Designing a minibinder for a Sphingobacterium Rieske protein

The target is a Rieske [2Fe-2S] domain protein from Sphingobacterium.

Target sequence: MQWIEIPSQFLNKPEEIRLVKVPGLNFCLTKQDGAWVAFSEKCPHAGAPLSTGWCEEGRVICPYHRHAFSLKTGRGDPGQGNFVNLYPLKQDQGKWFVGIDKKWWQKLF

Starting binder: NPPILLSPRAVRGFMRAVRRFLRRHPEYRRDARRVVDRFMRLVNSNPEYRRIVERANRARSLDEAEAIFLRALEEFVRRNQ

A model of the two together, with the target as the first chain:
């Protein structure tokens, strides 16, 4: 797993769902219940950008068809049969990093 | 070993260094994925290669980060023939 620093400009509005682009991963970032959460860029139902959605009761809500996903597990609500990815985060010396499981340099090939 | 942390500049520098490496050394183009995968494996497991990443994280410019990684890639292939 490779850890890539999240530029500090994406951490300055914790109440918003921010679209963050780092080499090898585009993802959504927001602060939920005092903790940062990183999750899929796009809704798995119809490809809606989840950064245009909102959060309620520990879920992200897709704006297109109101599909909802747990920010603790990534699973869609009952009956949806889908999920979003949750990406690991860590803090080191006041900076935040997202963990990328895939080889991010593969986009060169 | 502690996890490898990468600055955005170091990541961009590495991407540019690989592209420049393949332009300068066309003999590695067909094997480029394997070469880069093995280099990154050493970054995660070898203190000498970890120190290269740490230097690149401290680079003051994208050009400096690129140069650090380009030299490291060239030395890597030289040693591993």
């Amino acid at each position: 797993m490779q850890w890539i620093e999240i530029p500090s400009q994406f951490l300055n509005k914790p109440e918003e769902i921010r679209l963050v682009k780092v080499p090898g991963l585009n993802f959504c970032l927001t602060k939920q219940d005092g903790a940062w959460v990183a999750f899929s860029e796009k809704c798995p139902h119809a490809g809606a950008p989840l950064s245009t959605g909102w959060c309620e009761e520990g879920r992200v809500i897709c704006p297109y068809h109101r599909h909802a996903f747990s920010l603790k597990t990534g699973r869609g609500d009952p009956g949806q049969g889908n999920f979003v990815n949750l990406y690991p985060l860590k803090q080191d010396q006041g900076k935040w990093f997202v963990g990328i499981d895939k080889k991010w340099w593969q986009k060169l090939f | 070993n502690p996890p490898i942390l990468l600055s955005p500049r170091a990541v961009r520098g590495f991407m540019r260094a690989v592209r420049r490496f393949l332009r300068r050394h066309p003999e590695y183009r067909r094997d480029a994925r394997r070469v880069v995968d093995r280099f990154m494996r050493l970054v995660n497991s070898n203190p000498e290669y970890r120190r290269i990443v740490e230097r690149a994280n401290r680079a003051r410019s994208l050009d400096e980060a690129e140069a650090i990684f380009l030299r490291a890639l060239e030395e890597f292939v030289r040693r591993n023939q």

Every structure and binding effect described here is a computer prediction, not a measurement.

1. Do the binder substitutions M15F and D37L help or hurt? They hurt predicted binding badly. In the starting design, our current lead, M15 lies against target W104, K107 and L108, while D37 forms a salt bridge with target K103 and a hydrogen bond to W105. Leucine can make neither polar interaction, and phenylalanine is stiffer than methionine. Either could matter, but the mutant cannot be placed reliably on the target.

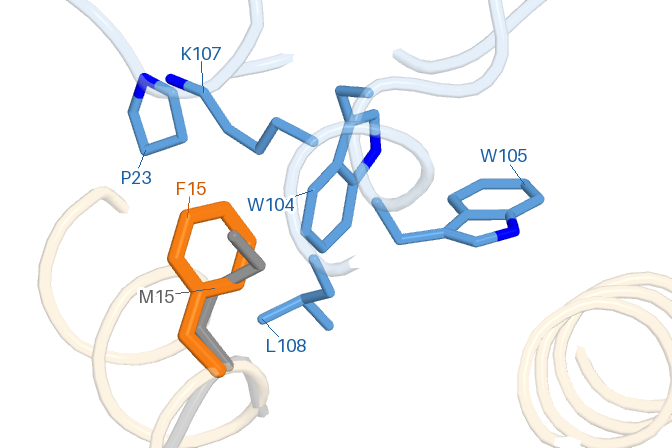
M15F overlaid on the earlier pose near target W104, K107 and L108, with the old side chain gray, the new one orange and target residues blue. Here and below, any dashes link polar atoms that lie close in one sampled model; some don't hold up in repeat predictions, and the text doesn't count them.

2. Does the I4V, D37S mutant enhance binding to the target? No, it is predicted to reduce binding. Binder I4 only grazes target W3, whereas V4 forms a backbone hydrogen bond with it. Binder S37 still touches target W105 but loses both the hydrogen bond and the K103 salt bridge, which probably outweighs that gain.

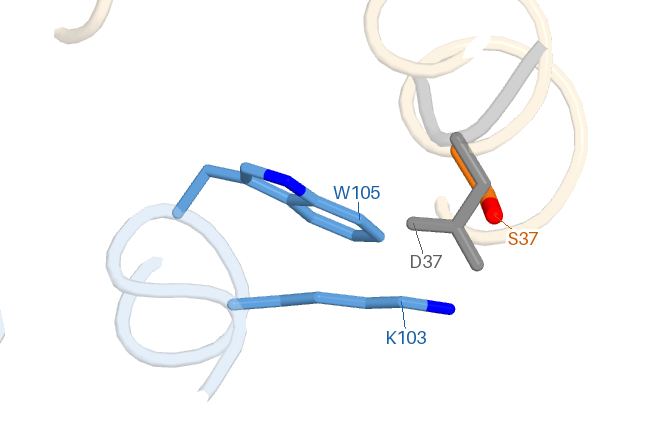
D37S beside target K103 and W105.

3. Briefly, what do I4M and M40N do to binding? They impair it in the prediction. Binder I4 has little contact to lose, but M40 rests against target W105, and a short, polar asparagine may cover that ring poorly. The mutant's position is too uncertain to confirm this.

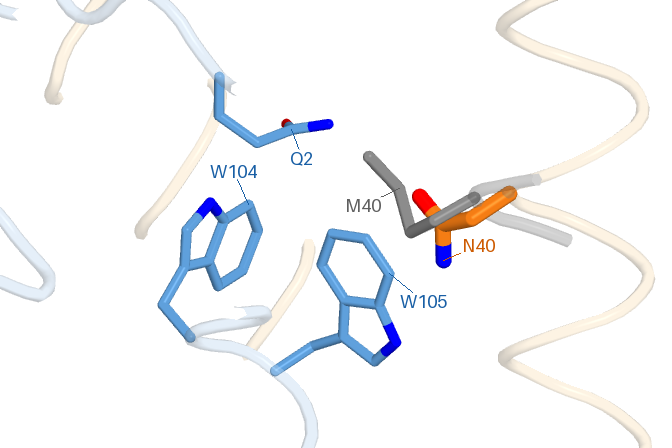
M40N with target Q2, W104 and W105.

4. If we swap in L5V and A32V, does the binder hold on any differently? Yes, its predicted hold is far weaker. Binder L5 nestles among target W3, D92 and F97, and A32 meets target F109. No dependable bound arrangement emerges, though valine could be too short at the first site and too bulky at the second.

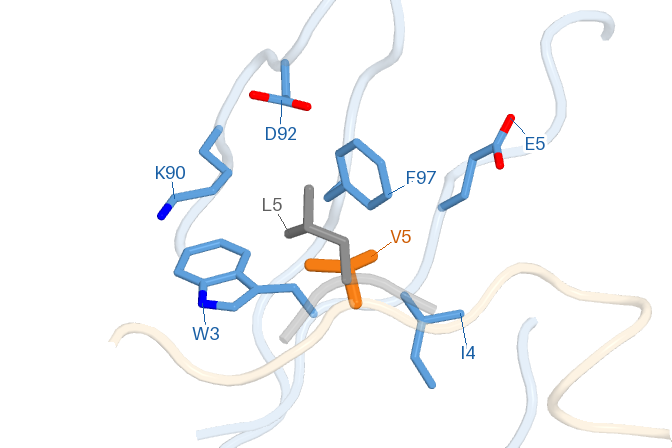
L5V superimposed on the earlier pose, near target W3, D92 and F97.

5. Do P3V and M40F help or hurt? They hurt, by a large computed margin. Binder P3, in a loop, only brushes target W3 and K90, while M40 sits against target W105. Valine may loosen the loop, or a rigid ring may fit less well than flexible methionine, but the new contacts are unresolved.

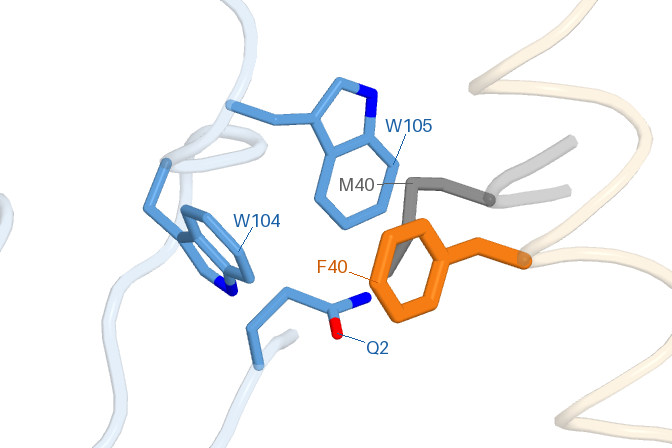
M40F alongside target Q2, W104 and W105.

6. Does the R33L, D37P mutant enhance binding? No, predicted binding falls sharply. Both sites are in the binder's second helix, where R33 touches target F109 and D37 bonds to target K103 and W105. Proline cannot make those bonds and tends to disrupt helices, a plausible reason why no clear complex emerges, although R33L may contribute.

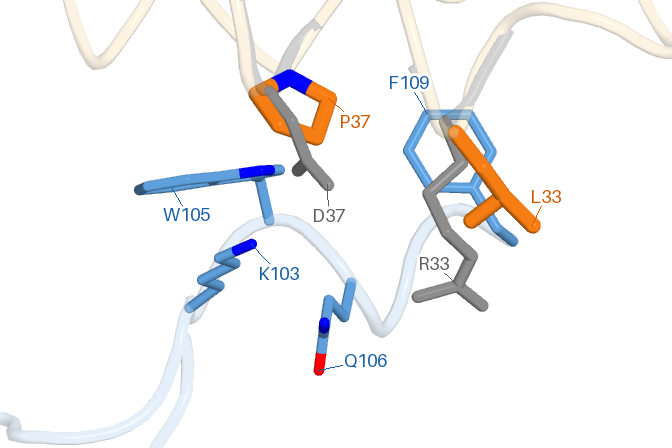
D37P and R33L laid over the earlier pose, with target K103, W105, Q106 and F109.

7. In short, how do L6R and A32V affect binding? They are predicted to impair it severely. Binder L6 pairs its backbone with target W3 and E5 and leans against W104. Arginine would bring a charge to that nonpolar contact, while valine might again crowd target F109. Without a trustworthy placement, both ideas remain guesses.

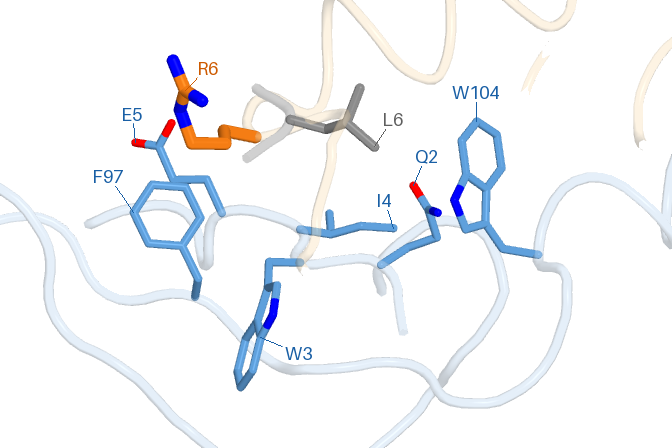
L6R set on the earlier pose beside target W3, E5 and W104.

8. If we introduce L6F and N44E, does the binder's grip change? Yes, it is expected to loosen. Phenylalanine adds bulk where binder L6 meets target W104, and glutamate replaces the neutral amide of binder N44, which hydrogen-bonds to target Q2. Either could disturb the fit, but how this mutant sits is unclear.

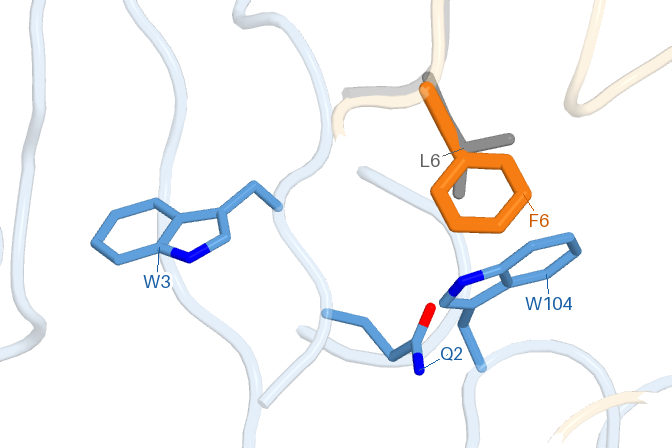
L6F near target Q2, W3 and W104.

9. Do R33K and V36L help or hurt? They hurt modelled binding. Binder R33 touches target F109, and V36 contacts both target W105 and F109. The substitutions preserve charge and nonpolar character, respectively, so side-chain shape may matter here. There are no reliable new contacts to test that against.

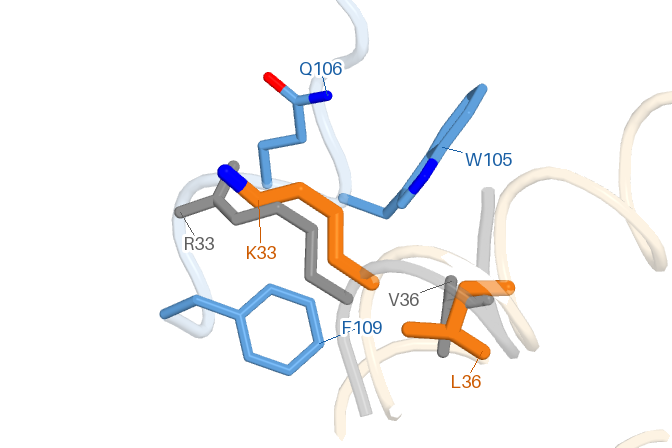
V36L and R33K with target W105, Q106 and F109.

10. Does the L6M, R33Y mutant strengthen binding? No, computed binding weakens. Methionine replaces the branched leucine next to target W104, and tyrosine puts a ring where a flexible arginine meets target F109. The mutant's placement is doubtful, so contacts do not explain the decline.

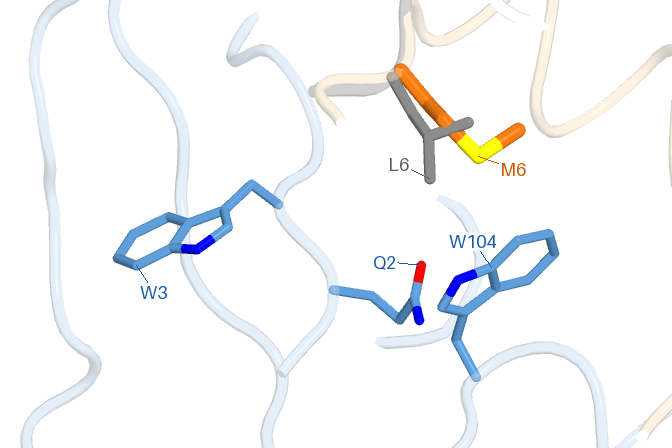
L6M beside target Q2, W3 and W104.

11. Briefly, what do P8R and A32V mean for binding? They impair it greatly in the model. Binder P8, in the first helix, touches target E5. Arginine could in principle pair with that acid, but no convincing complex appears. All three mutants containing A32V fare much worse, hinting at limited room beside target F109, though each carries another substitution.

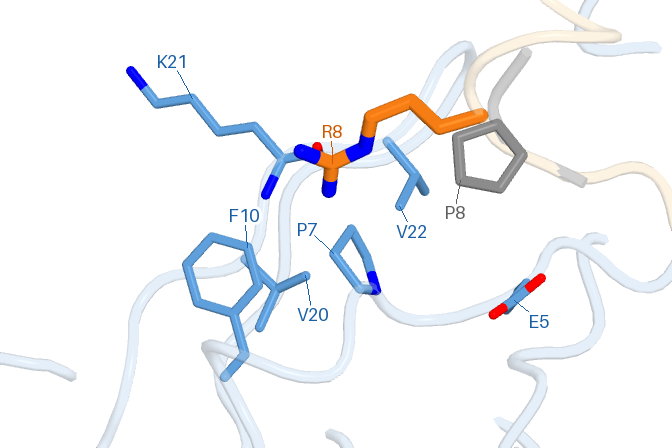
P8R overlaid on the earlier pose near target E5, P7, F10 and K21.

12. If we swap in I4V and R41E, does the binder hold on any differently? Yes, it is predicted to hold on far better. Where binder I4 only skims target W3, V4 makes a backbone hydrogen bond to it and touches target Q2, consistent with valine's preference for strands. Binder M40 gains contact with target W104, and binder N44 settles against target Q2. Position 41 has no steady target contact before or after, so any effect there is probably indirect. Neither substitution is tested alone, and both are carried forward in what is now the current lead.

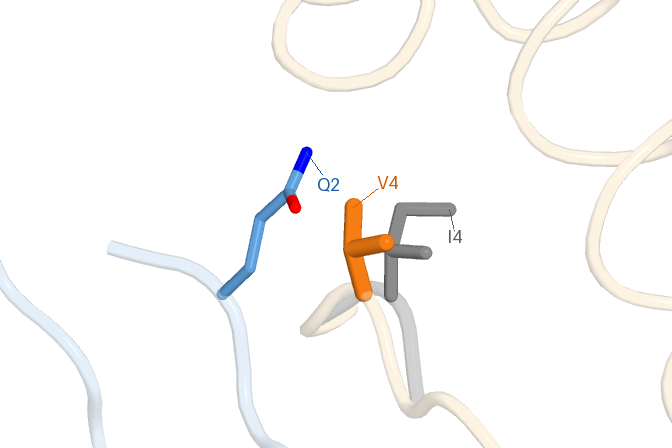
I4V next to target Q2.

13. Do L6N and M40Y help or hurt? They hurt predicted binding severely. In the current lead, L6 touches target Q2 and W104 besides pairing with the target strand, and M40 spans target W104 and W105. Polar asparagine and bulky tyrosine may suit these tryptophans poorly, though the mutant cannot be positioned with confidence.

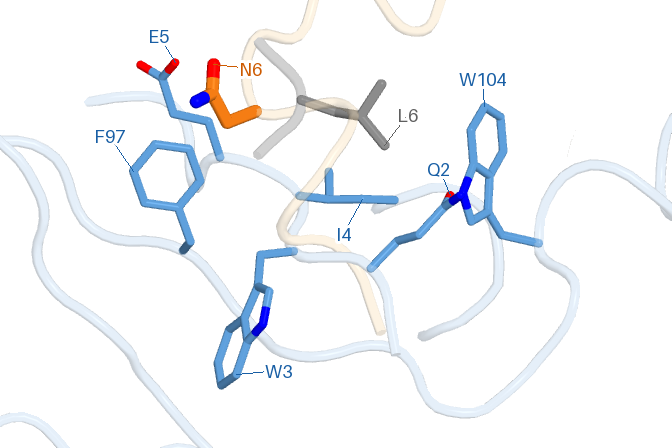
L6N superimposed on the earlier pose, with target Q2, W3, E5 and W104.

14. Does the V18I, M40W mutant enhance binding? No, it greatly reduces expected binding. Binder V18 rests on target L108, but I18 hardly touches it. W40 keeps methionine's partners, target W104 and W105, and binder R12 gains contact with target P23. However, binder P3 loses target K90, binder V4 loses target Q2, and the hydrogen bond from binder N44 to Q2 disappears. The larger side chains may be nudging the binder out of alignment.

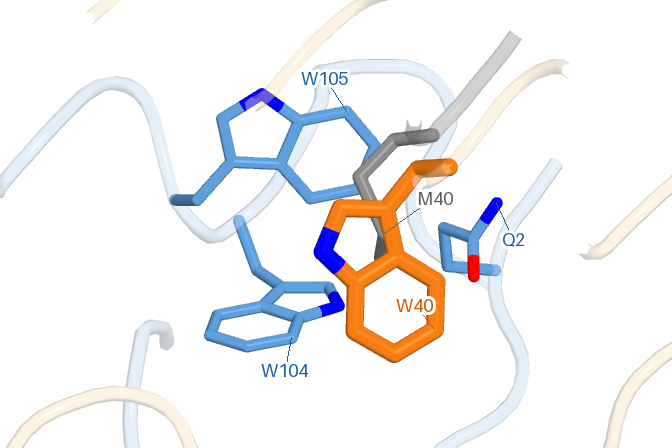
M40W among target Q2, W104 and W105.

15. In short, how do V11I and M15I affect binding? They impair it heavily, by prediction. On the binder's first helix, V11 meets target I4, P23 and W104, while M15 meets target W104, K107 and L108. The new contacts are undetermined, but both replacements are nonpolar, suggesting that this face needs a particular shape as well.

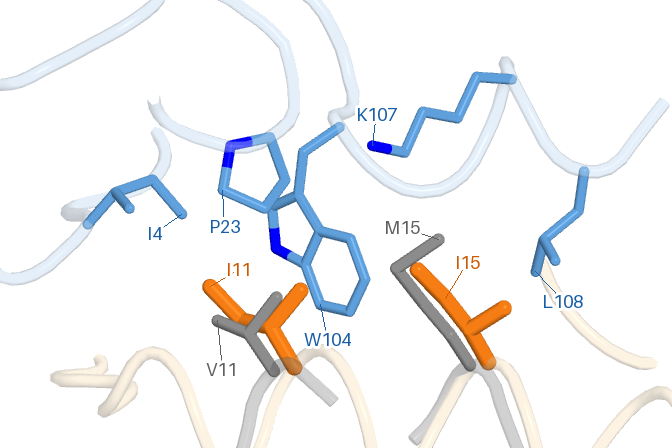
V11I and M15I with target I4, P23, W104, K107 and L108.

16. If we introduce P8A and E66R, does the binder's grip change? Yes, its modelled grip is far stronger. Binder P8 simply touches target E5, whereas A8 hydrogen-bonds to it through the backbone, plausibly because alanine has the amide hydrogen that proline lacks. The gain comes even though binder L6 loses contact with target W104. Position 66, in the fourth helix, makes no lasting target contact either way, but its charge reversal may contribute. Both substitutions join the current lead.

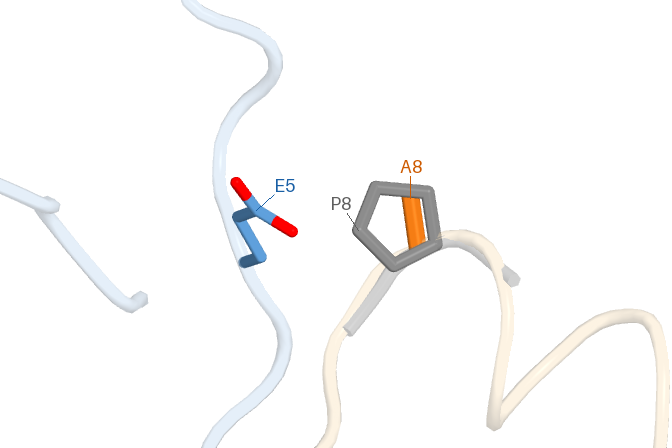
P8A beside target E5.

17. Do F14V and N44L help or hurt? They hurt computed binding greatly. Binder V14 still reaches target W104, with a much smaller side chain than F14. Binder L44 touches target Q2 and W105 but cannot keep asparagine's hydrogen bond to Q2. Binder L6 regains target W104, yet V4 and L6 both slip from target Q2, and D37 fits less closely against target K103. Reduced ring coverage and the missing bond are both plausible causes.

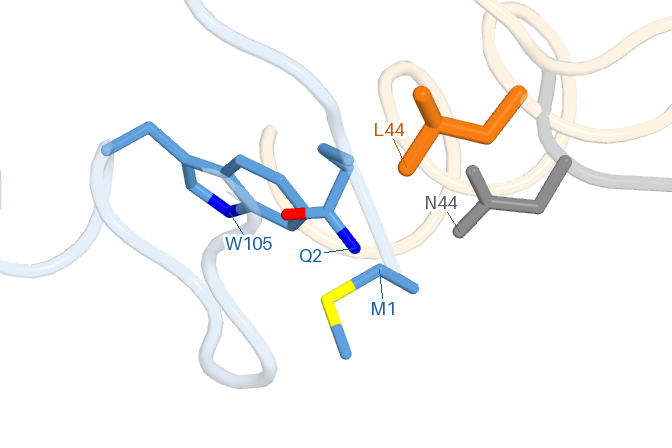
N44L near target M1, Q2 and W105.

18. Does the L5A, R19E mutant strengthen binding? No, predicted binding drops steeply. Alanine probably cannot fill the space that binder L5 occupies among target W3, D92 and F97. Binder R19 lies along target L108, and glutamate both shortens it and reverses its charge. No reliable complex is available to separate these effects.

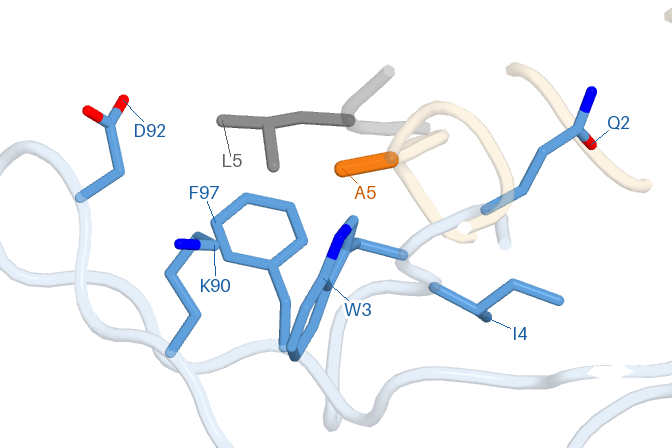
L5A laid over the earlier pose, near target W3, K90, D92 and F97.

19. Briefly, what do L5V and D37E do to binding? They are expected to impair it badly. Valine shortens the binder's reach toward target W3 and F97. Binder D37 now hydrogen-bonds to target W105 and Q106 as well as forming the K103 salt bridge, and glutamate may be too long for that network despite its matching charge. The mutant's own contacts remain uncertain.

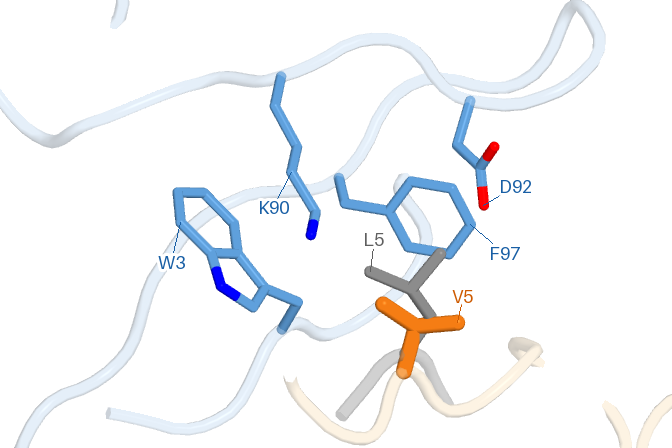
L5V with target W3, K90, D92 and F97.

The best design overall is mutant 16, which carries I4V, P8A, R41E and E66R. It is predicted to bind far better than the starting design, and its interface is modelled with confidence.

Final binder: NPPVLLSARAVRGFMRAVRRFLRRHPEYRRDARRVVDRFMELVNSNPEYRRIVERANRARSLDEARAIFLRALEEFVRRNQ

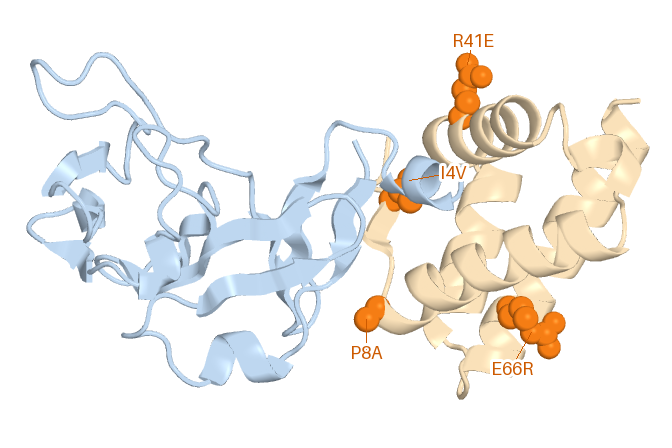
The whole final complex, with the target pale blue, the binder pale orange and the side chains that differ from the start as orange spheres.

What does this target want from a binder? The predictions favor a strand that pairs with target W3 and E5, with valine at binder position 4 and leucines at 5 and 6, followed by alanine at 8 to offer a backbone hydrogen bond. They also favor two helices covering target W104, W105, L108 and F109. That surface uses the binder's aromatic F14, flexible M15 and M40, and compact V11, V18, A32 and V36, flanked by R19 and R33. Short polar side chains complete it: binder D37 for target K103, W105 and Q106, and binder N44 for target Q2. Binder E41 and R66 accompany the gains without steady contacts, and their share is unknown.

The predictions disfavor mutants that shorten binder L5 or F14, replace L6, M15, D37, M40 or N44, or enlarge the compact helix residues. Because the substitutions come in pairs, each warning is an inference, best supported where several different mutants agree, as at L6, D37 and M40.